# Fitting a minibinder to a Xenorhabdus capsid protein

How do you grip a surface that is both greasy and charged? Leucine, isoleucine and valine offer shapes to fit against, while the lysines and arginines among them are costly to bury without a polar partner. That was the problem posed by a largely helical site on a putative major capsid protein from Xenorhabdus. All structures and binding outcomes here were computed, not measured.

The target, possibly a single domain: MVLNSVLKKIAIPKNTMKKLLELRQQKATFTDQMRSLLTKAEDEKRSLNTDEAKQFDELRNQSDALNAEIARYEALSDEERNQAKNQPASKNLTAW

The starting 91-residue minibinder: SFLFTEEQLKEFREDFELYKEFIKIYGTSEESKLIDKIIENFFKLGLIHKDYSNASPEYVMKSAKILEKLVKVDDSNAEKIAEEIIKIINQ

A model of the two together, with the target as the first chain:
């Protein structure tokens, strides 16, 4: 059954897979930047200053927007999988 | 003539890397190990790294069967296709 689960996941159109991975990478970048702000303040034994707090909040807002977009593409991948029940996922592999 | 062009081989490598990264994020550890093993066995059959002029007919046929099955997978046939691929990988 584990192979069944893997095959169903790779049946998702490659464009949808690529978009999800790109969005998650962008989110990870914002999360790393937020962590860096907190780590810098902690290393200096202080709280975030006003400018750093604004930067953190902006990064959080951008991350929230990415979460919403990721959720939209995850819903799309579920829809594409359901519509492909009677068709092979030919876009995921090159044909001979 | 050749079964795969250089561009097709590049596309296979890109697809396999995409599948690995996608399963790494959206799959379980067990699923990630399995996709890695499938890809390793695909290379063990020698199709992707071999010069087309040196590819044995057996390796070419096995690799073609695996790719054809992966293209046709959906929810209704995933279990059967999984068994067929495992048979091909295990010889």
């Amino acid at each position: 059954m584990v192979l069944n689960s893997v095959l169903k996941k790779i049946a998702i159109p490659k464009n949808t897979m690529k978009k999800l991975l790109e969005l998650r990478q962008q989110k990870a970048t914002f999360t790393d930047q937020m962590r860096s702000l907190l780590t810098k303040a902690e290393d200096e034994k202080r709280s975030l200053n006003t400018d750093e707090a604004k930067q953190f909040d902006e990064l959080r807002n951008q991350s929230d927007a990415l979460n919403a977009e990721i959720a939209r593409y995850e819903a799309l991948s579920d829809e594409e999988r359901n519509q492909a029940k009677n068709q092979p996922a030919s876009k995921n592999l090159t044909a001979w | 003539s050749f079964l795969f062009t250089e561009e097709q081989l590049k596309e296979f490598r890109e697809d396999f890397e995409l599948y690995k990264e996608f399963i790494k994020i959206y799959g379980t550890s067990e699923e990630s190990k399995l996709i890695d093993k499938i890809i390793e066995n695909f290379f063990k059959l020698g199709l992707i790294h071999k010069d087309y002029s040196n590819a044995s007919p057996e390796y070419v046929m096995k690799s073609a069967k695996i790719l054809e099955k992966l293209v046709k997978v959906d929810d209704s046939n995933a279990e059967k296709i999984a068994e067929e691929i495992i048979k091909i990988i295990n010889q």

The binder's first helix lay along the target from K9 to R24, and its second met the target's N-terminal end. Substitutions always refer to the binder, and each trial was compared with the current lead, initially this starting design.

## Trial 1: F2L, I25T

When F2L and I25T were introduced, predicted binding was essentially unchanged, and neither was kept. Loop position 2 had no lasting target contact either way. On helix 1, the smaller, more polar T25 retained isoleucine's contact with target R24 and also reached L21.

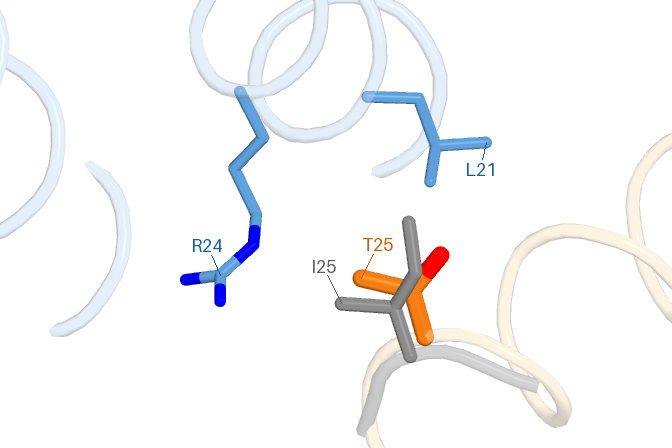
I25T beside target L21 and R24, with the old side chain gray, the new one orange and target residues blue. The close-ups each come from a single predicted structure, whose polar contacts are dashed; the text follows the consensus of the predictions, so the two can differ.

## Trial 2: Y19H, F22R, L47E, D74T

For the binder carrying Y19H, F22R, L47E and D74T, predicted association was strongly disfavored, with no reliable placement on the target. Y19 had covered target I10 and M17, while F22 lay against I12, M17, L20 and L21. Bringing polarity and charge into that greasy patch was the likeliest problem, since positions 47 and 74 had made no regular contact.

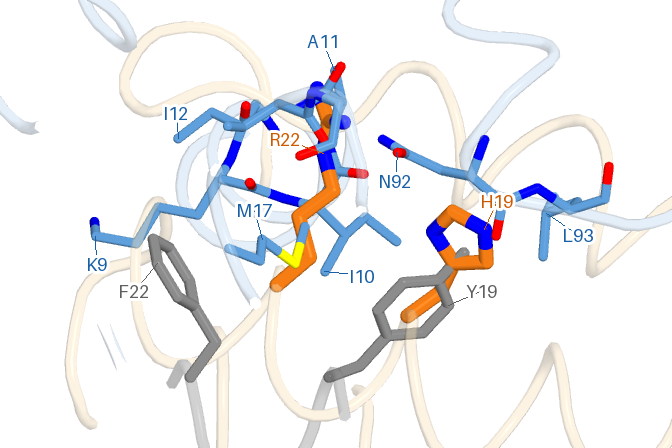
F22R and Y19H, overlaid on the earlier pose near target I10, I12 and M17.

## Trial 3: I25T, N54K

The I25T, N54K variant was predicted to engage the target more strongly and became the current lead. T25 again touched target L21 and R24, while K54 stayed off the interface. The binder shifted, bringing I38 and I66 against target W96 and V73 against I10. Since I25T had appeared in a neutral trial, its new contact did not explain the gain.

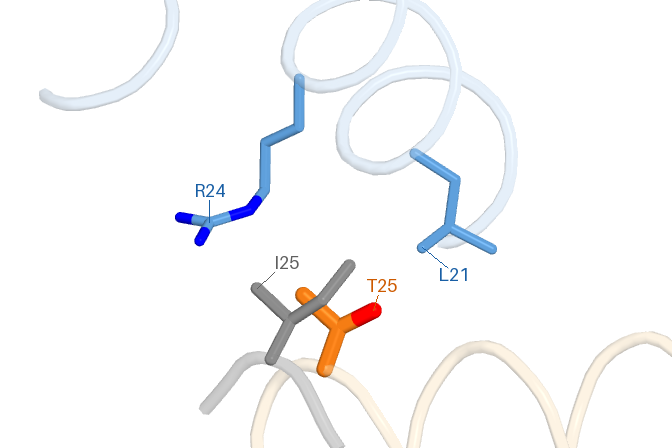
I25T beside target L21 and R24.

## Trial 4: G27D, A78R

With G27D and A78R in the binder, predicted affinity fell sharply, and no dependable complex emerged. G27 had grazed target K9, and A78 on helix 5 had nestled against L7 and K8. Arginine may have been too bulky and too positive there, or the loop may have needed glycine's flexibility.

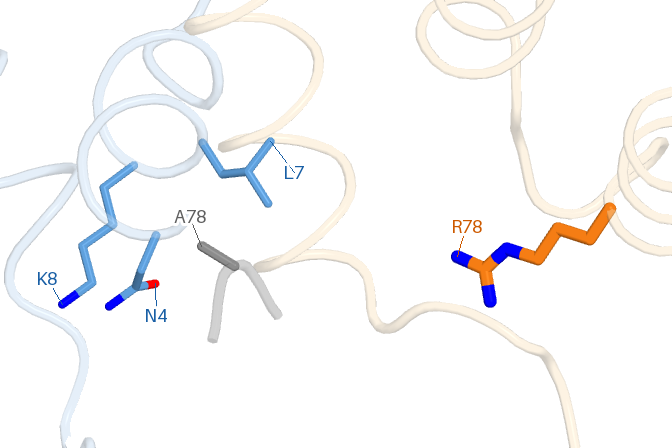
A78R, overlaid on the earlier pose near target N4, L7 and K8.

## Trial 5: Y19Q, F22L

For Y19Q with F22L, the computed verdict was strongly unfavorable, and the binding mode was uncertain. Both helix 1 rings around target M17 were gone. Glutamine and leucine probably could not replace their broad nonpolar faces.

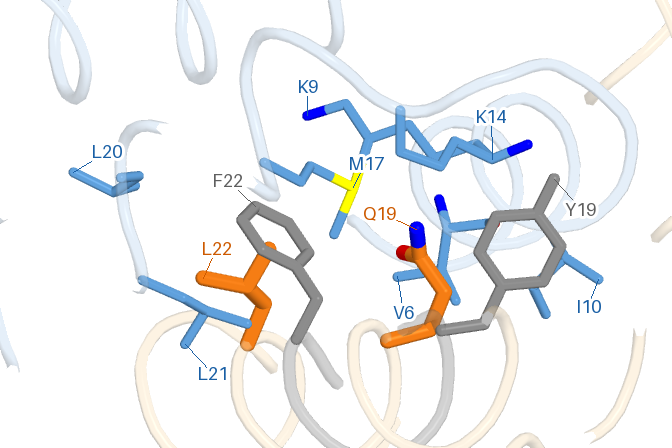
F22L and Y19Q near target I10, M17, L20 and L21.

## Trial 6: I23Q, L34Y, E79N, E83W

Introducing I23Q, L34Y, E79N and E83W greatly weakened predicted binding and left no credible pose. I23 had rested on target K9 and I10, and L34 on V2 and L3. Making one polar and the other bulkier may have spoiled both fits; E79 and E83 had offered little or no contact.

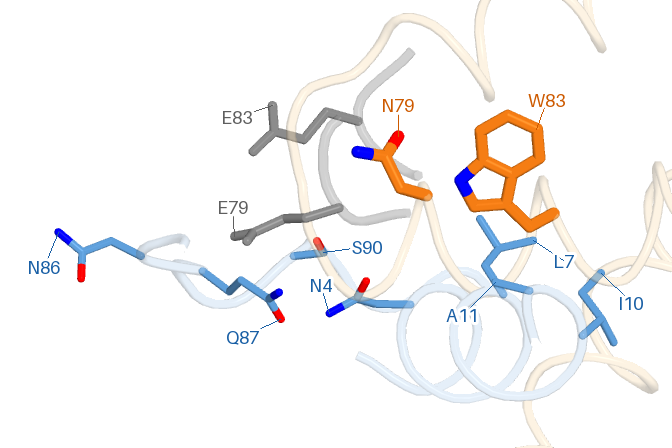
E83W and E79N, overlaid on the earlier pose near target N4, L7 and A11.

## Trial 7: E30Y, L34R

For the binder carrying E30Y and L34R, modelled association was heavily disfavored, with no convincing arrangement. Both original helix 2 residues had touched target V2, and L34 also met L3. Arginine's charge seemed a poor match for these hydrocarbon side chains, although the tyrosine could have contributed.

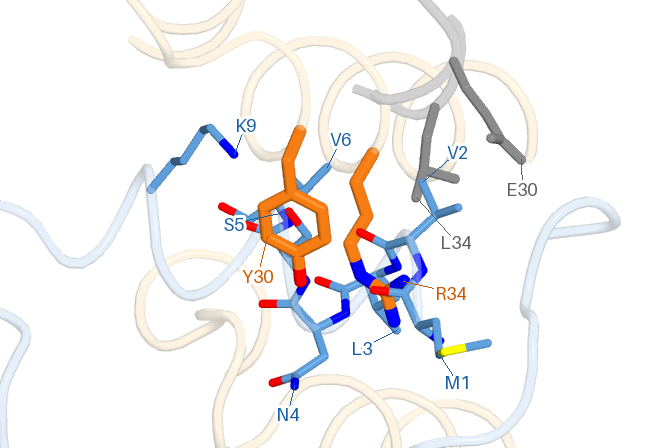
L34R and E30Y, overlaid on the earlier pose near target V2 and L3.

## Trial 8: E31L, K37Y, N41V, D75R

The E31L, K37Y, N41V, D75R variant was predicted to engage far less strongly and could not be placed reliably. E31 had hydrogen-bonded to target S5, touched V6 and formed a salt bridge with K9; leucine could supply neither polar interaction. K37 had bonded to the backbone of target T94, N41 had brushed W96, and D75 had met E80 and R81, so several explanations competed.

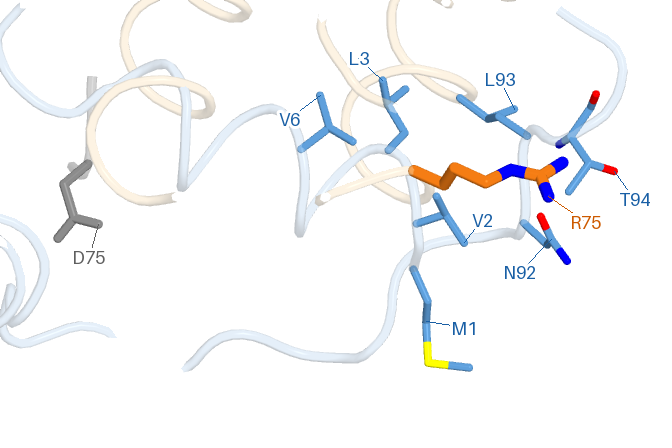
D75R, overlaid on the earlier pose near target V2, L3 and L93.

## Trial 9: D15Q, I89W

Putting D15Q and I89W into the binder made predicted affinity drop steeply, leaving its position unresolved. Neutral glutamine could not preserve D15's salt bridge to target K14. Tryptophan may also have crowded the spot where I89 had met target L93 and W96.

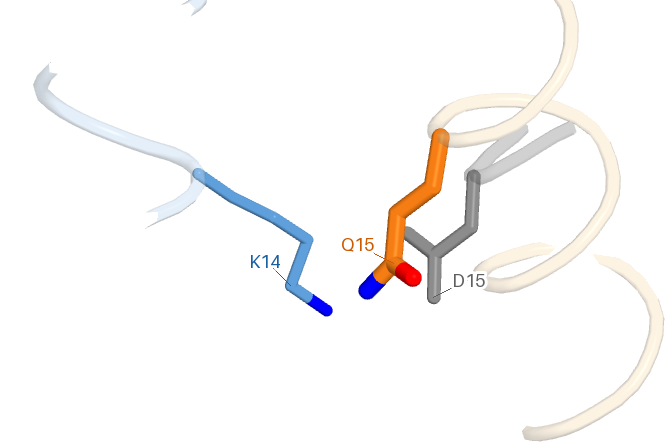
D15Q, overlaid on the earlier pose beside target K14.

## Trial 10: F42W, I66T

For F42W with I66T, the computed verdict was unfavorable. Both original residues had leaned on target W96. In a different pose, W42 met L3 instead and T66 had no lasting partner, suggesting that the new contact did not repay the lost nonpolar packing.

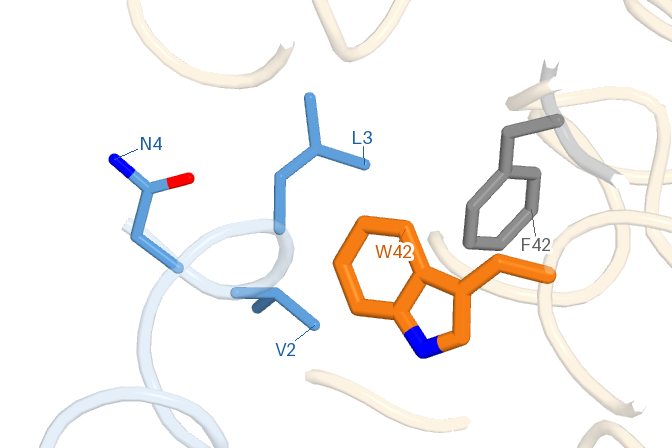
F42W near target V2, L3 and N4, with the old binder overlaid on the new pose.

## Trial 11: S63N, A64P

When S63N and A64P were introduced, predicted binding improved, and this became the current lead. Neither position had been a regular contact, but P64, at the start of helix 4, now met target L7. Proline often suits a helix's first turn and adds a small nonpolar face. The pose shifted too: binder K62 bonded to the backbone of target I10 and I23 reached V6, while I38 and I66 left W96. N63 stayed off the target, though its share could not be separated.

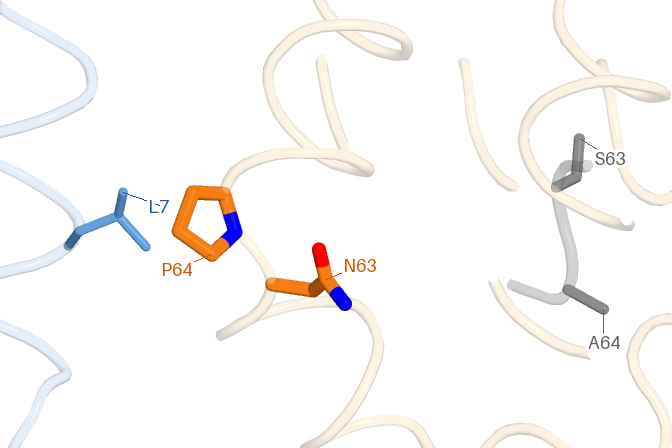
A64P and S63N near target L7, with the old binder overlaid on the new pose.

## Trial 12: E21Y, E31Q, M61G, L67V

For the binder carrying E21Y, E31Q, M61G and L67V, predicted association was strongly disfavored, without a trustworthy pose. Q31 lacked the charge to pair with target K9, and valine shortened the side chain that had covered L3 and L7. Either could have mattered, as could enlarging E21 beside target L21 or putting glycine into helix 3.

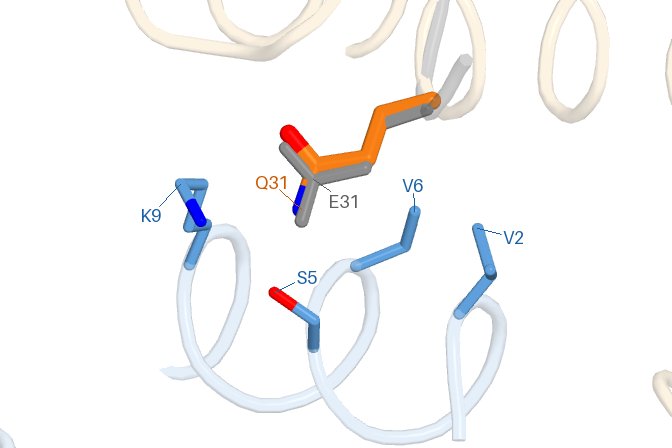
E31Q, overlaid on the earlier pose near target S5, V6 and K9.

## Trial 13: F22L, L67I

The F22L, L67I variant was predicted to engage less strongly than the current lead. I67 still touched target L3 and L7. L22 kept M17 and reached I10, but gave up I12, L20 and L21, suggesting that leucine filled this patch less well than a ring.

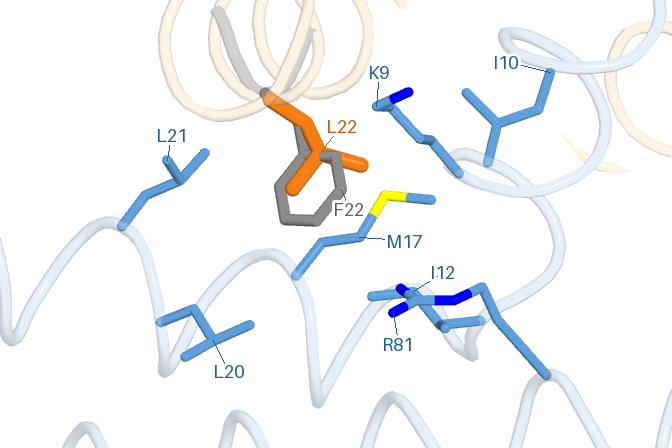
F22L among target I10, I12, M17, L20 and L21.

## Trial 14: E31N, L34I

With E31N and L34I in the binder, predicted affinity fell sharply. The pose shifted, and the short, neutral N31 merely grazed target K9, losing both the salt bridge and the hydrogen bond to S5. I34 no longer held V2 or L3. Both charge and shape appeared to matter on helix 2, though neither substitution was tested alone.

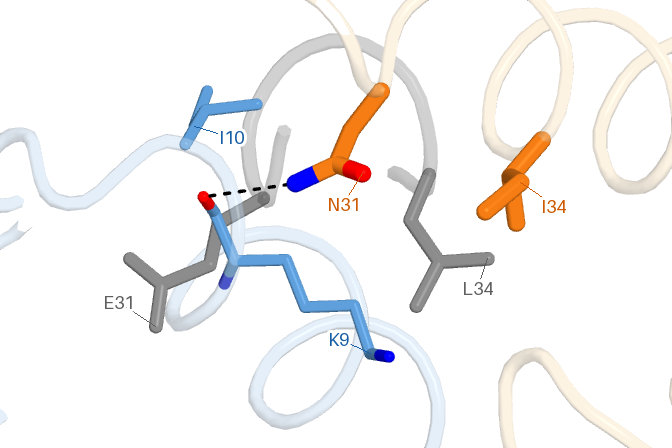
E31N and L34I near target K9 and I10, with the old binder overlaid on the new pose.

## Trial 15: D15E, T25W, Y26Q, K62M

For D15E, T25W, Y26Q and K62M together, the computed verdict was strongly unfavorable, with no well-defined complex. Y26 had lain against target L20 and R24 and hydrogen-bonded to E74, while K62 had bonded to the backbone of I10 and I12. Losing the ring and the amine, or crowding L21 and R24 with tryptophan, seemed likelier causes than lengthening the acid at 15.

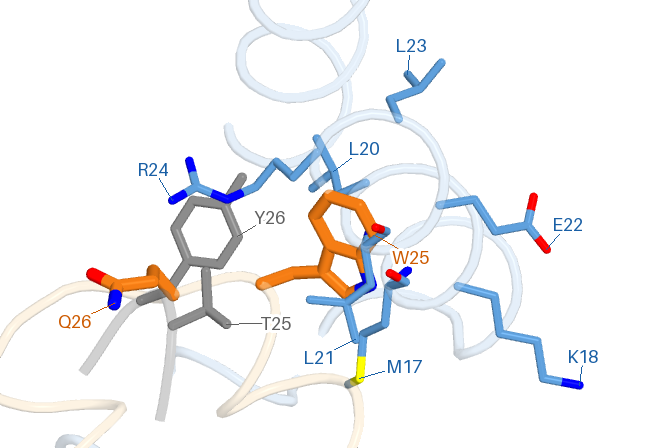
T25W and Y26Q, overlaid on the earlier pose near target L20, L21 and R24.

## Trial 16: D15E, F22Y, Y52F, K87E

When D15E, F22Y, Y52F and K87E were introduced, predicted binding improved, and all were carried into the current lead. E15 preserved the salt bridge to target K14. Y22 stayed against I12 and M17 and, while leaving L20 and L21, gained a hydrogen bond to R81. That bond was a plausible but unproven source of the gain; positions 52 and 87 remained off the interface.

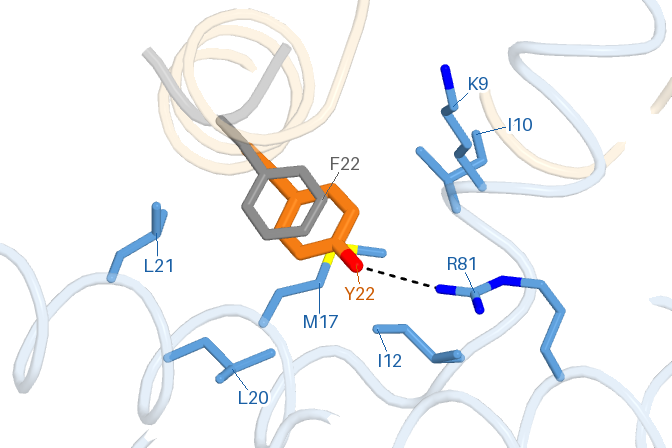
F22Y among target I12, M17, L20, L21 and R81.

## Trial 17: Y22F, Y26F

For the binder carrying Y22F and Y26F, predicted association was disfavored. Both rings still packed against the target, F22 more widely than before. But without their hydroxyls, position 22 lost its hydrogen bond to target R81, and position 26 its bonds to R24 and E74. At least one hydroxyl evidently helped.

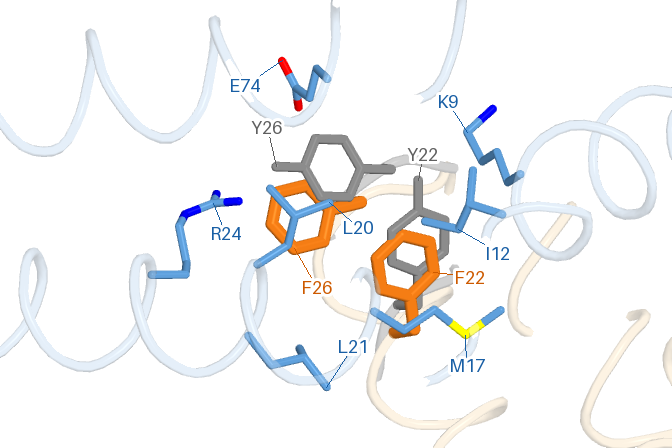
Y22F and Y26F near target M17, L20, R24 and E74.

## Trial 18: Y26M, E68L

The Y26M, E68L variant was predicted to engage less strongly than the current lead. L68 touched target L3, as glutamate had. M26 kept nonpolar contact with L20 and R24 but lost the hydrogen bonds to R24 and E74, again suggesting that packing alone was insufficient there.

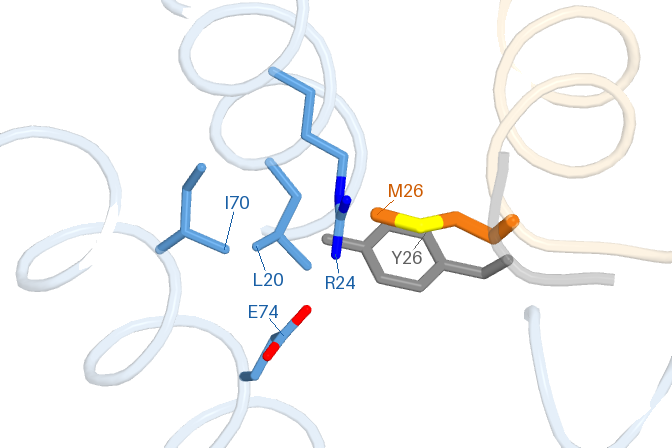
Y26M near target L20, R24, I70 and E74.

## Trial 19: Y19H, G27N

Putting Y19H and G27N into the binder made predicted affinity fall steeply, with no reliable pose. Histidine offered a smaller, more polar ring to target I10 and M17. However, replacing the loop glycine near K9 had also accompanied a large loss earlier, so either substitution could have been responsible.

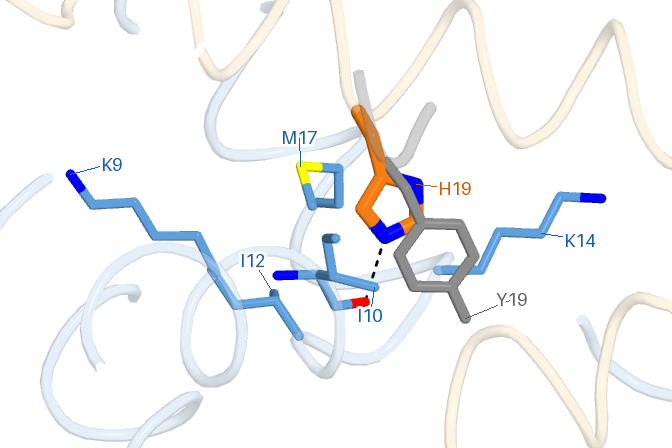
Y19H near target I10, K14 and M17.

## What this target wants

The best design came from trial 16. It combined D15E, F22Y, I25T, Y52F, N54K, S63N, A64P and K87E, and was predicted to bind far better than the start, with a confidently modelled interface.

Its sequence: SFLFTEEQLKEFREEFELYKEYIKTYGTSEESKLIDKIIENFFKLGLIHKDFSKASPEYVMKNPKILEKLVKVDDSNAEKIAEEIIEIINQ

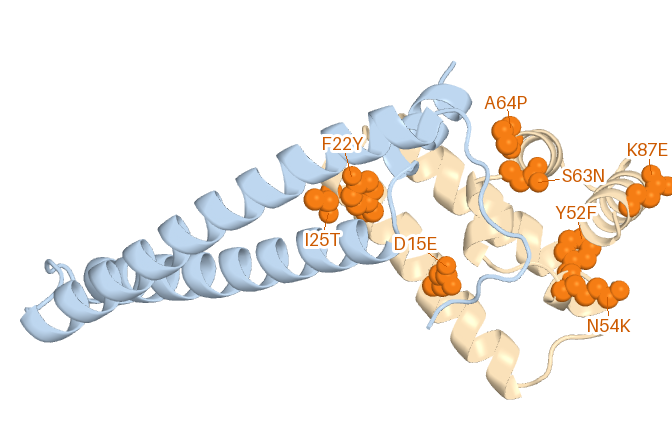
The final complex, with the target pale blue, the binder pale orange and side chains that differ from the start as orange spheres.

The predictions favored a nonpolar center on binder helix 1, with L18, Y19, Y22 and I23 covering the target around I10, I12 and M17. Tyrosine suited positions 22 and 26, offering a ring for packing and a hydroxyl for target R81, or for R24 and E74. They also favored acids at binder positions 15 and 31, facing target K14 and K9, while binder K62 bonded to the backbone of I12. At the target's N-terminal end, binder L34, P64 and L67 supplied compact hydrocarbon surfaces for V2, L3 and L7.

Because substitutions came in groups, the warnings are inferences. The predictions argued against neutralizing those acids, replacing the aromatic residues at 19, 22 and 26, stripping the hydroxyls from 22 and 26, altering L34 or G27, and pushing charge into the nonpolar patches.